# Mutations in an antibody Fv modelled against a NifU N-terminal domain-containing protein

The target is a NifU N-terminal domain-containing protein from Actinomycetota: MDKLSIRIEETPNPNAHRYVLNRQVQEEAKGRFFAADDQPDEPLVLALVQVDGVTNVLLLPNSVTVNKDNERDWKAVDDATLAVIEDHFT

The starting Fv, with heavy chain (HC) and light chain (LC) each numbered sequentially, is: VH: QVQLQQSGAELVKPGASVKLSCKASGYDISKFFLQWVKQRPGQGLEWIGEILARKSYINYNQKFKGKATLTVDTSSSTAYMQLSSLTSEDSAVYYCANEVGDDIYWGQGTTLTVSS VL: DVVMTQTPLSLPVSLGDQASISCRSSQSLLSSSGSNNLHWYLQKPGQSPKLLIYKVSNRASGVPDRFSGSGSGTDFTLKISRVEAEDLGVYFCSQILSLPATFGGGTKLEIK

The predicted pose of the binder on its target:
Amino acid sequence: MDKLSIRIEETPNPNAHRYVLNRQVQEEAKGRFFAADDQPDEPLVLALVQVDGVTNVLLLPNSVTVNKDNERDWKAVDDATLAVIEDHFT
Amino acid sequence: QVQLQQSGAELVKPGASVKLSCKASGYDISKFFLQWVKQRPGQGLEWIGEILARKSYINYNQKFKGKATLTVDTSSSTAYMQLSSLTSEDSAVYYCANEVGDDIYWGQGTTLTVSS
Amino acid sequence: DVVMTQTPLSLPVSLGDQASISCRSSQSLLSSSGSNNLHWYLQKPGQSPKLLIYKVSNRASGVPDRFSGSGSGTDFTLKISRVEAEDLGVYFCSQILSLPATFGGGTKLEIK
């Protein structure tokens, strides 16, 4: 099994980072949006929406896109998001 | 498909209030930051503020506190901006913009004219 | 507030010319994640602003490769290698690293 790889990409939305994985995170091709108070029951997205400063998450088959509030620092959000993703796949 | 449709042009008298709207189609507007921007000729673009309805979170540019009031009606997927105590300085085109997932979408703008 | 200063305010060109627009910020736009929070918009006559380039050098979808952005810290540049008629309009730089979001005063690209 290949090592988990995660690539952080900038997006046209300045409050979003796209995390591209070599793992499948959802089966359906259509993107799904989750806000923090949607209470999703999938473990990965539930953990992602609970990251401090995260306002919503977009899931695609091989990526997650995390949105933050304007005042939250990207280094902190990236570090927490990476930790959540790494924990999910170990 | 994400689209933002703003309300039509307004002609109002000084001292009145006006409520501008920005209707989203294709998604639940309450999940995402929606922003308002003012554009006057010669003064460029000014950020008014943003609202995230799901978090009851509103940020105003200090310059527009007391002038602008932002709300969202989630059942109609419509954001509103009320402008109070109108003066000629409020004559401008007003845009809404919405941060949805990895992209940002702009409405077509609403022209407000404040004239006696 | 972060002040964004654009030069020139008006840039008359002939079609096919190279164009260069400068944006200077009153504070560094370098985020803690190592990217610069500087974006470029184009507003064509009668239209809303449209994102052209995000985080200095990334072209938005559908933006031709004759547009390029560069810079870091407080000094940023937008270049158009060969101006076409569809490029005419007003260009704005912007930042949202520090609220309130702020915009440059604009550069009008117009035919000589």

All structures and binding effects described here are predictions, with no measurement behind them.

## HC D102R and D103L with LC S32N and L99R

Combining HC D102R and D103L with LC S32N and L99R is predicted to impair binding severely relative to the starting design, which is the initial reference. The variant cannot be placed reliably on the target. In the reference, HC D102 in CDR-H3 forms a salt bridge with target R18, so an arginine here may be repelled, although no single mutation can be blamed.

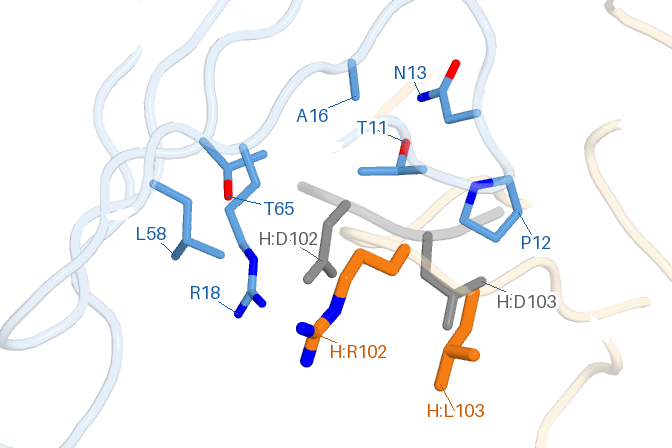
HC D102R and D103L near target T11, P12, N13 and R18, with old side chains in gray, new ones in orange and target residues in blue. Here and below, any dashes link polar atoms that lie close in one sampled model; the text goes by what most predictions agree on, which may be fewer bonds.

## LC Y54S

With LC Y54S, computed binding goes down sharply. This framework tyrosine lies against target E10, T11 and P12, and the serine variant has no dependable pose. Serine is probably too small to cover this stretch of loop.

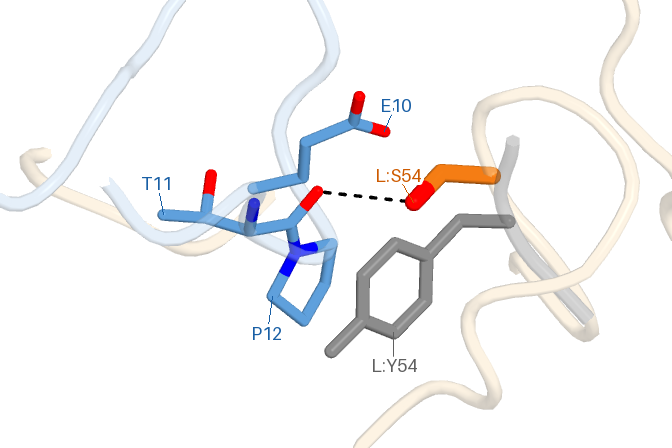
LC Y54S beside target E10, T11 and P12.

## HC G101T

HC G101T is far inferior by the score. The glycine, in CDR-H3, hydrogen-bonds through its backbone to target N13 and N67. With threonine the binding mode becomes uncertain, perhaps because a branched side chain cannot fit where the backbone approaches so closely.

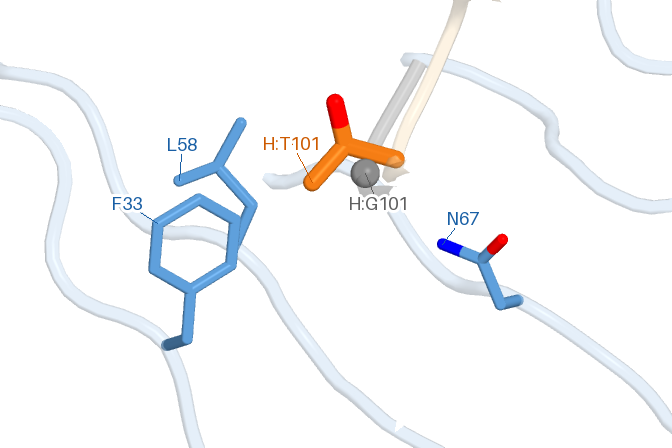
HC G101T with target F33, L58 and N67.

## HC D103N

HC D103N leaves computed binding essentially unchanged, and the reference stands. The CDR-H3 aspartate rests against target P12, whereas asparagine only grazes P12 and N13; LC L99 also loses contact with target E71. Neither the charge nor these contacts appear to matter much.

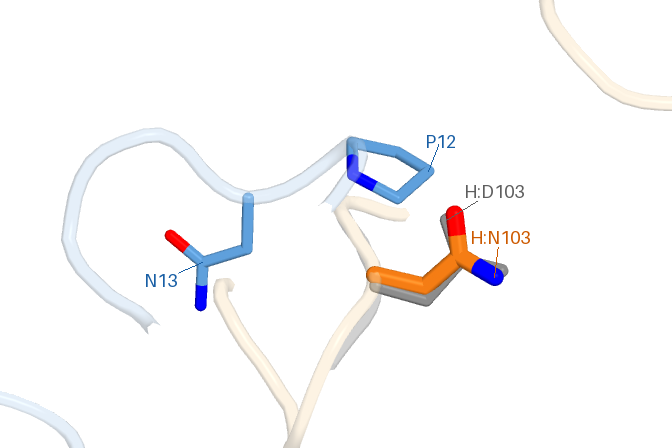
HC D103N next to target P12 and N13.

## HC D102N

HC D102N is predicted to improve binding, and this design becomes the reference. Asparagine keeps the aspartate's backbone hydrogen bonds to target T11 and N13. It gives up the salt bridge with R18 but packs against T65 and hydrogen-bonds to it. The new interaction may outweigh both the lost ion pair and the contacts that LC S32, I96 and L99 shed elsewhere.

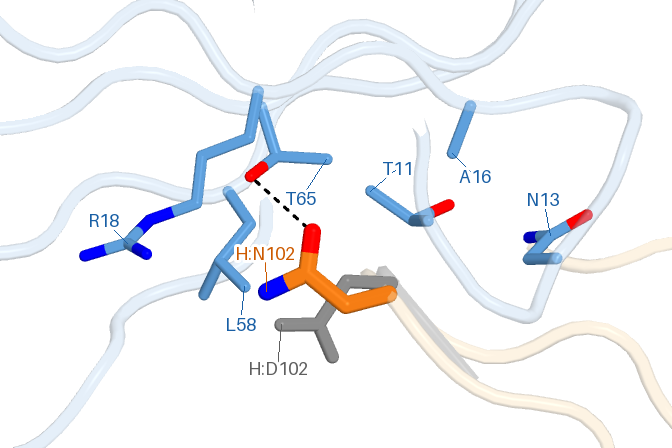
HC D102N among target T11, N13, R18 and T65.

## LC S35N

LC S35N is computed to be strongly unfavorable. The serine, in CDR-L1, hydrogen-bonds to target E10, while asparagine makes no lasting contact. The larger amide may fit this site poorly, though the contacts alone do not account for so large a drop.

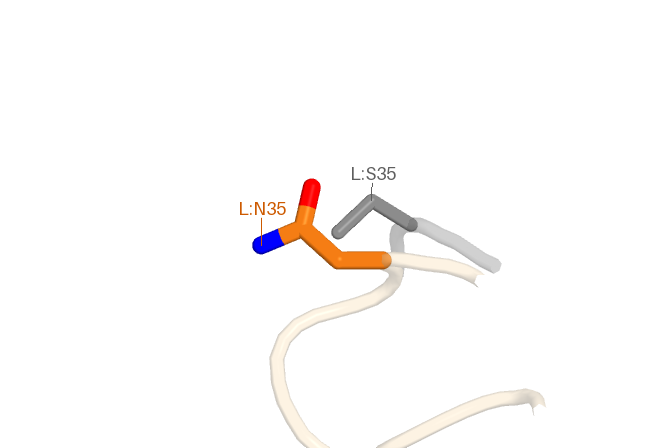
LC S35N, with the old binder laid onto the new pose and no target residue close enough to be drawn.

## HC F33D and Y57K with LC S35Y and L99S

Computed binding goes down steeply when HC F33D and Y57K are joined with LC S35Y and L99S. HC K57 gains a salt bridge with target E71, and LC Y35 trades the serine's hydrogen bond for packing against target E10 and H17. However, HC position 33 no longer contacts target D69, which an aspartate might repel, and LC position 99 stops packing against target N70. Hydrogen bonds from HC K31 and E50 also disappear. The individual contributions cannot be separated.

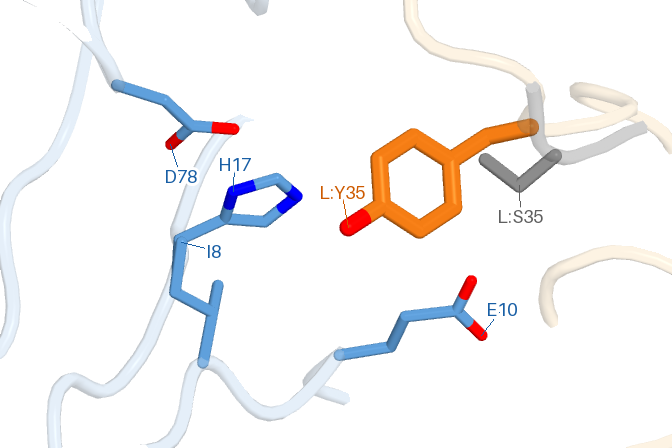
LC S35Y with target I8, E10, H17 and D78.

## LC S33D

LC S33D is superior by the score and joins HC D102N in the reference. Where the CDR-L1 serine merely brushes target W74, aspartate packs against W74 and H17 and hydrogen-bonds to H17. LC S32 also regains a hydrogen bond to the backbone of target K75. These gains seem to offset the like charge of nearby target E10 and the loss of hydrogen bonds from HC N102 to target T11 and from LC S35 to target E10.

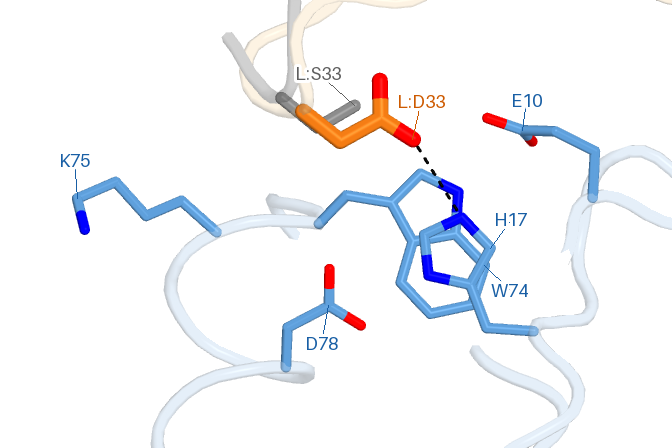
LC S33D near target E10, H17, W74, K75 and D78.

## HC G101A

The mutation HC G101A is predicted to impair binding. Alanine packs against target F33 and L58 and keeps the backbone hydrogen bond to N13, but loses the one to N67. Even a methyl group may displace the loop, at a cost that added contacts here and elsewhere do not repay.

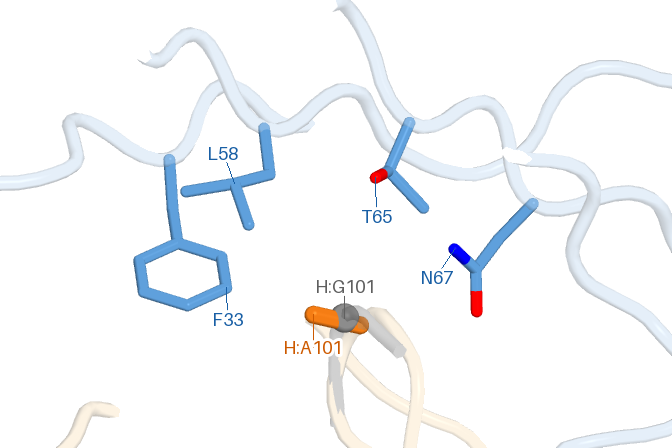
HC G101A with target F33, L58, T65 and N67.

## HC E99F

HC E99F is about level with the reference by the score and is not retained. The CDR-H3 glutamate packs against target N13 and hydrogen-bonds to N15, whereas phenylalanine lies across N13, P14 and N15. Broader packing apparently compensates for the missing polar interaction.

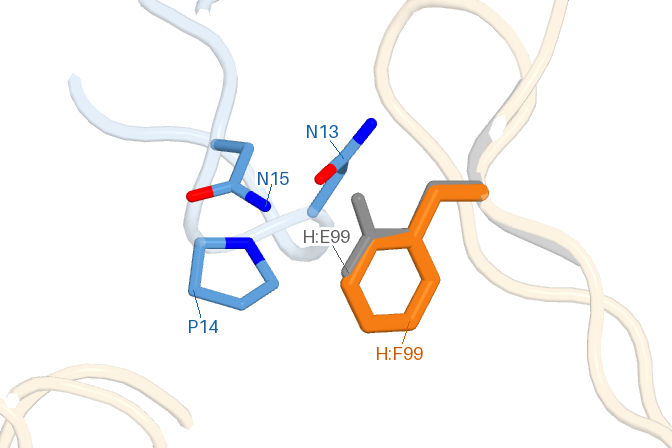
HC E99F against target N13, P14 and N15.

## HC F33Q

For HC F33Q, computed binding hardly moves, so the phenylalanine stays. In CDR-H1, the ring's contact with target D69 gives way to a glutamine hydrogen bond with the backbone of target K68, and other binder residues gain packing against target A35 and N70. The site seems to accept either an aromatic or a neutral polar group.

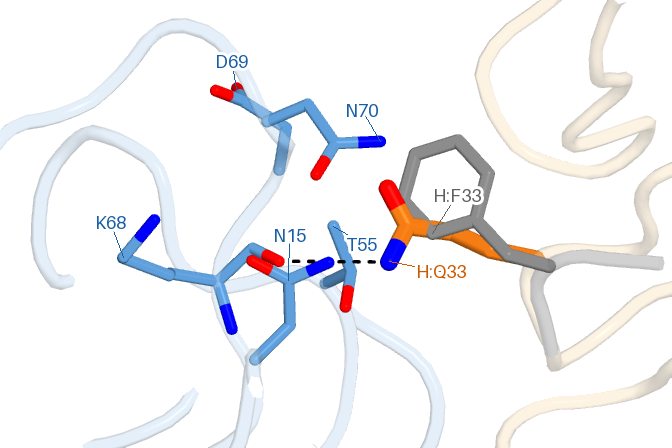
HC F33Q near target K68, D69 and N70.

## HC G101S

HC G101S is computed to be highly unfavorable. Like alanine, serine contacts target F33 and L58 and forfeits the backbone hydrogen bond to N67; in addition, HC V100 loses its packing against target F33. A hydroxyl may be poorly suited to these nonpolar neighbors, and the results for threonine, alanine and serine together suggest little room for any side chain.

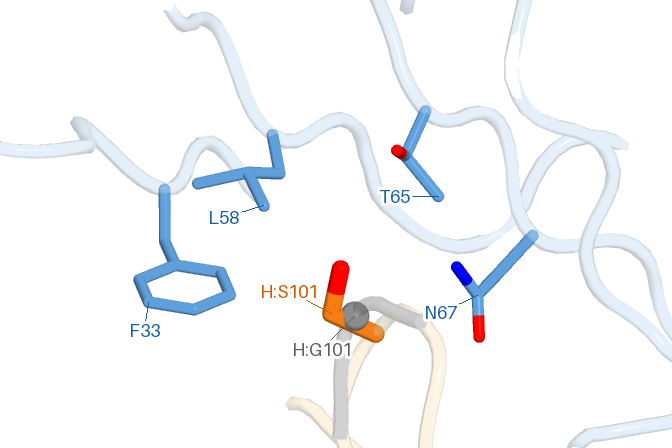
HC G101S with target F33, L58, T65 and N67.

## LC S32Y

LC S32Y is predicted to impair binding greatly. This CDR-L1 serine hydrogen-bonds to target D73 and to the backbone of W74 and K75, while the tyrosine variant yields no trustworthy pose. A bulky ring probably cannot be accommodated so near the start of the target helix.

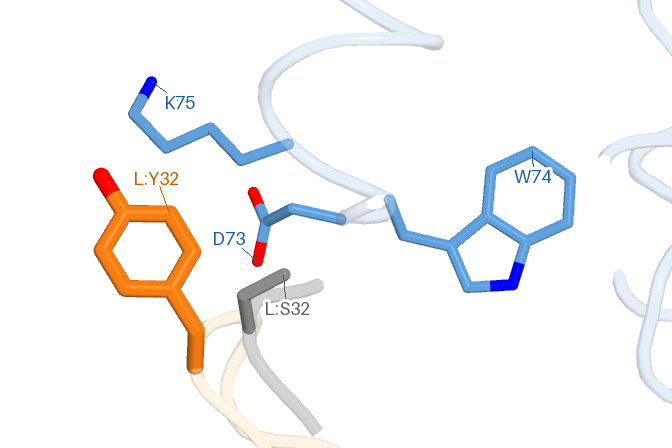
LC S32Y near target D73, W74 and K75, with the variant laid onto the earlier design's pose.

## HC E99L and N102E with LC L30V and S32G

When HC E99L and N102E are combined with LC L30V and S32G, computed binding goes up, and all four mutations enter the reference. HC E102 keeps the asparagine's contacts with target T11, N13 and T65, adds packing against L58 and restores the salt bridge with R18. Its extra length plausibly lets it serve T65 and R18 at once, although its effect is not isolated.

HC L99 still packs against target N13 but cannot form the glutamate's hydrogen bond to N15. LC G32 replaces the serine's hydrogen bonds with a backbone bond to target D73, and LC position 30 makes no persistent contact before or after. Meanwhile, LC K55 takes over from LC D33 as the partner of target H17.

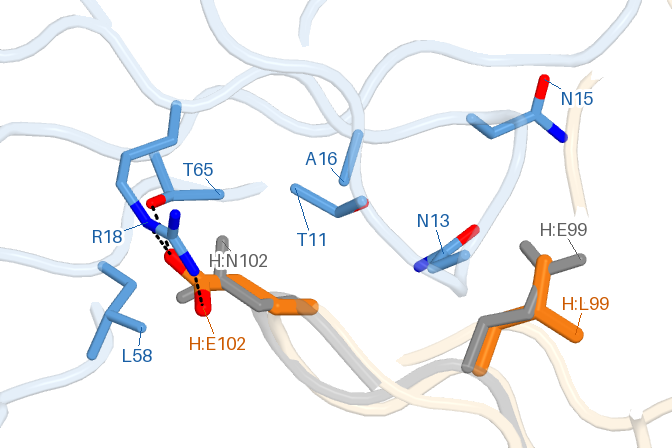
HC N102E and E99L with target T11, N13, N15, R18, L58 and T65.

## LC Y54F

LC Y54F is computed to be neutral and is not carried forward. Phenylalanine covers target E10, T11 and P12 as tyrosine does, while E10 exchanges a hydrogen bond with LC N58 for a salt bridge with LC K55. Taken with the serine result, this suggests that the ring matters and the hydroxyl is dispensable.

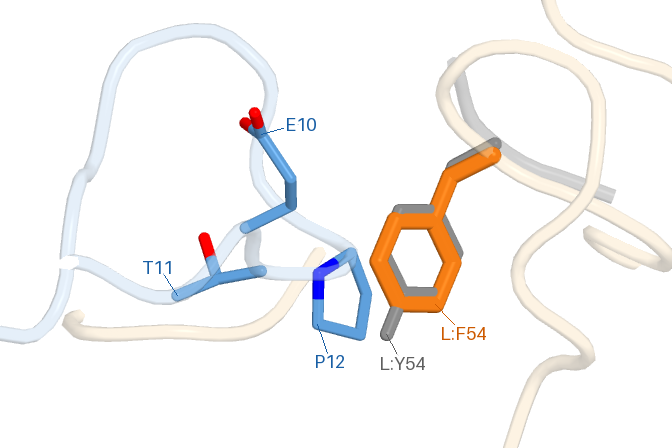
LC Y54F beside target E10, T11 and P12.

## HC D103N in the updated reference

In this background, HC D103N again has no appreciable predicted effect, and the aspartate is kept. Both side chains make only glancing contact with target P12 and N13, consistent with a peripheral position.

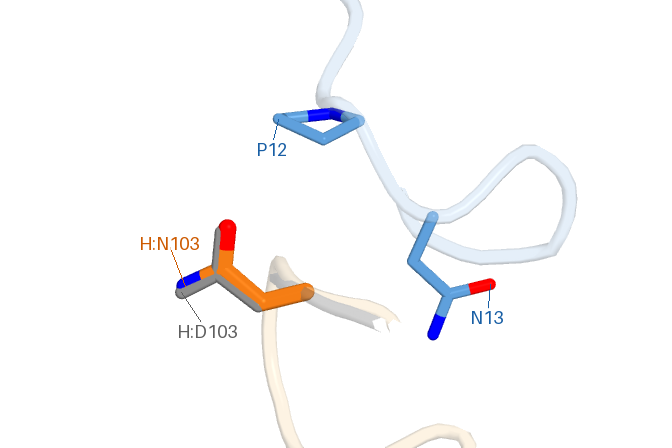
HC D103N next to target P12 and N13.

## The resulting design and the preferences of the target

The best design carries HC E99L and D102E with LC L30V, S32G and S33D. It is far superior to the starting Fv by the score, and its interface is predicted with confidence.

Its sequence is: VH: QVQLQQSGAELVKPGASVKLSCKASGYDISKFFLQWVKQRPGQGLEWIGEILARKSYINYNQKFKGKATLTVDTSSSTAYMQLSSLTSEDSAVYYCANLVGEDIYWGQGTTLTVSS VL: DVVMTQTPLSLPVSLGDQASISCRSSQSLVSGDGSNNLHWYLQKPGQSPKLLIYKVSNRASGVPDRFSGSGSGTDFTLKISRVEAEDLGVYFCSQILSLPATFGGGTKLEIK

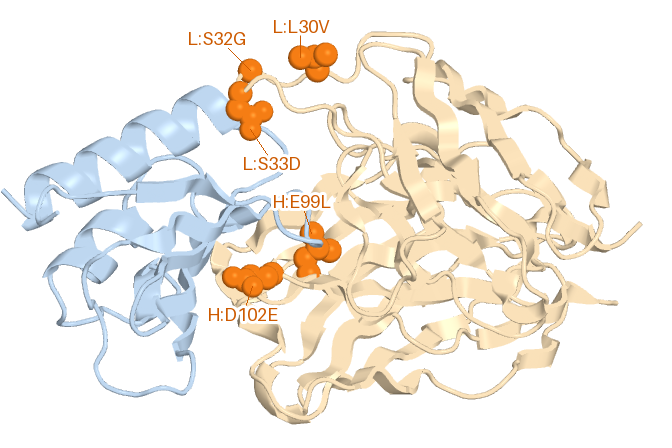
The whole final complex, with the target in pale blue, the binder in pale orange and side chains that differ from the start as orange spheres.

The predictions favor a binder that fits closely around the target loop from E10 to N15. This calls for an aromatic ring at LC 54 and glycine at HC 101, whose backbone reaches target N13 and N67. At HC 102 they favor a polar side chain that engages target T65: asparagine helps on its own, and glutamate, which also pairs with target R18, is present in the best combination. In CDR-L1, they favor a small residue at LC 32 beside target D73, aspartate at LC 33 against target W74, and the original serine at LC 35.

HC K31 and R54 form salt bridges with the acidic target patch of D37 and D38, and HC E50 hydrogen-bonds to target N70, but these positions remain untested. HC 33, 99 and 103 tolerate some variation. The changes to avoid, according to the predictions, are adding a side chain at HC 101, removing the ring at LC 54, and enlarging LC 32 or 35, with arginine at HC 102 also suspect.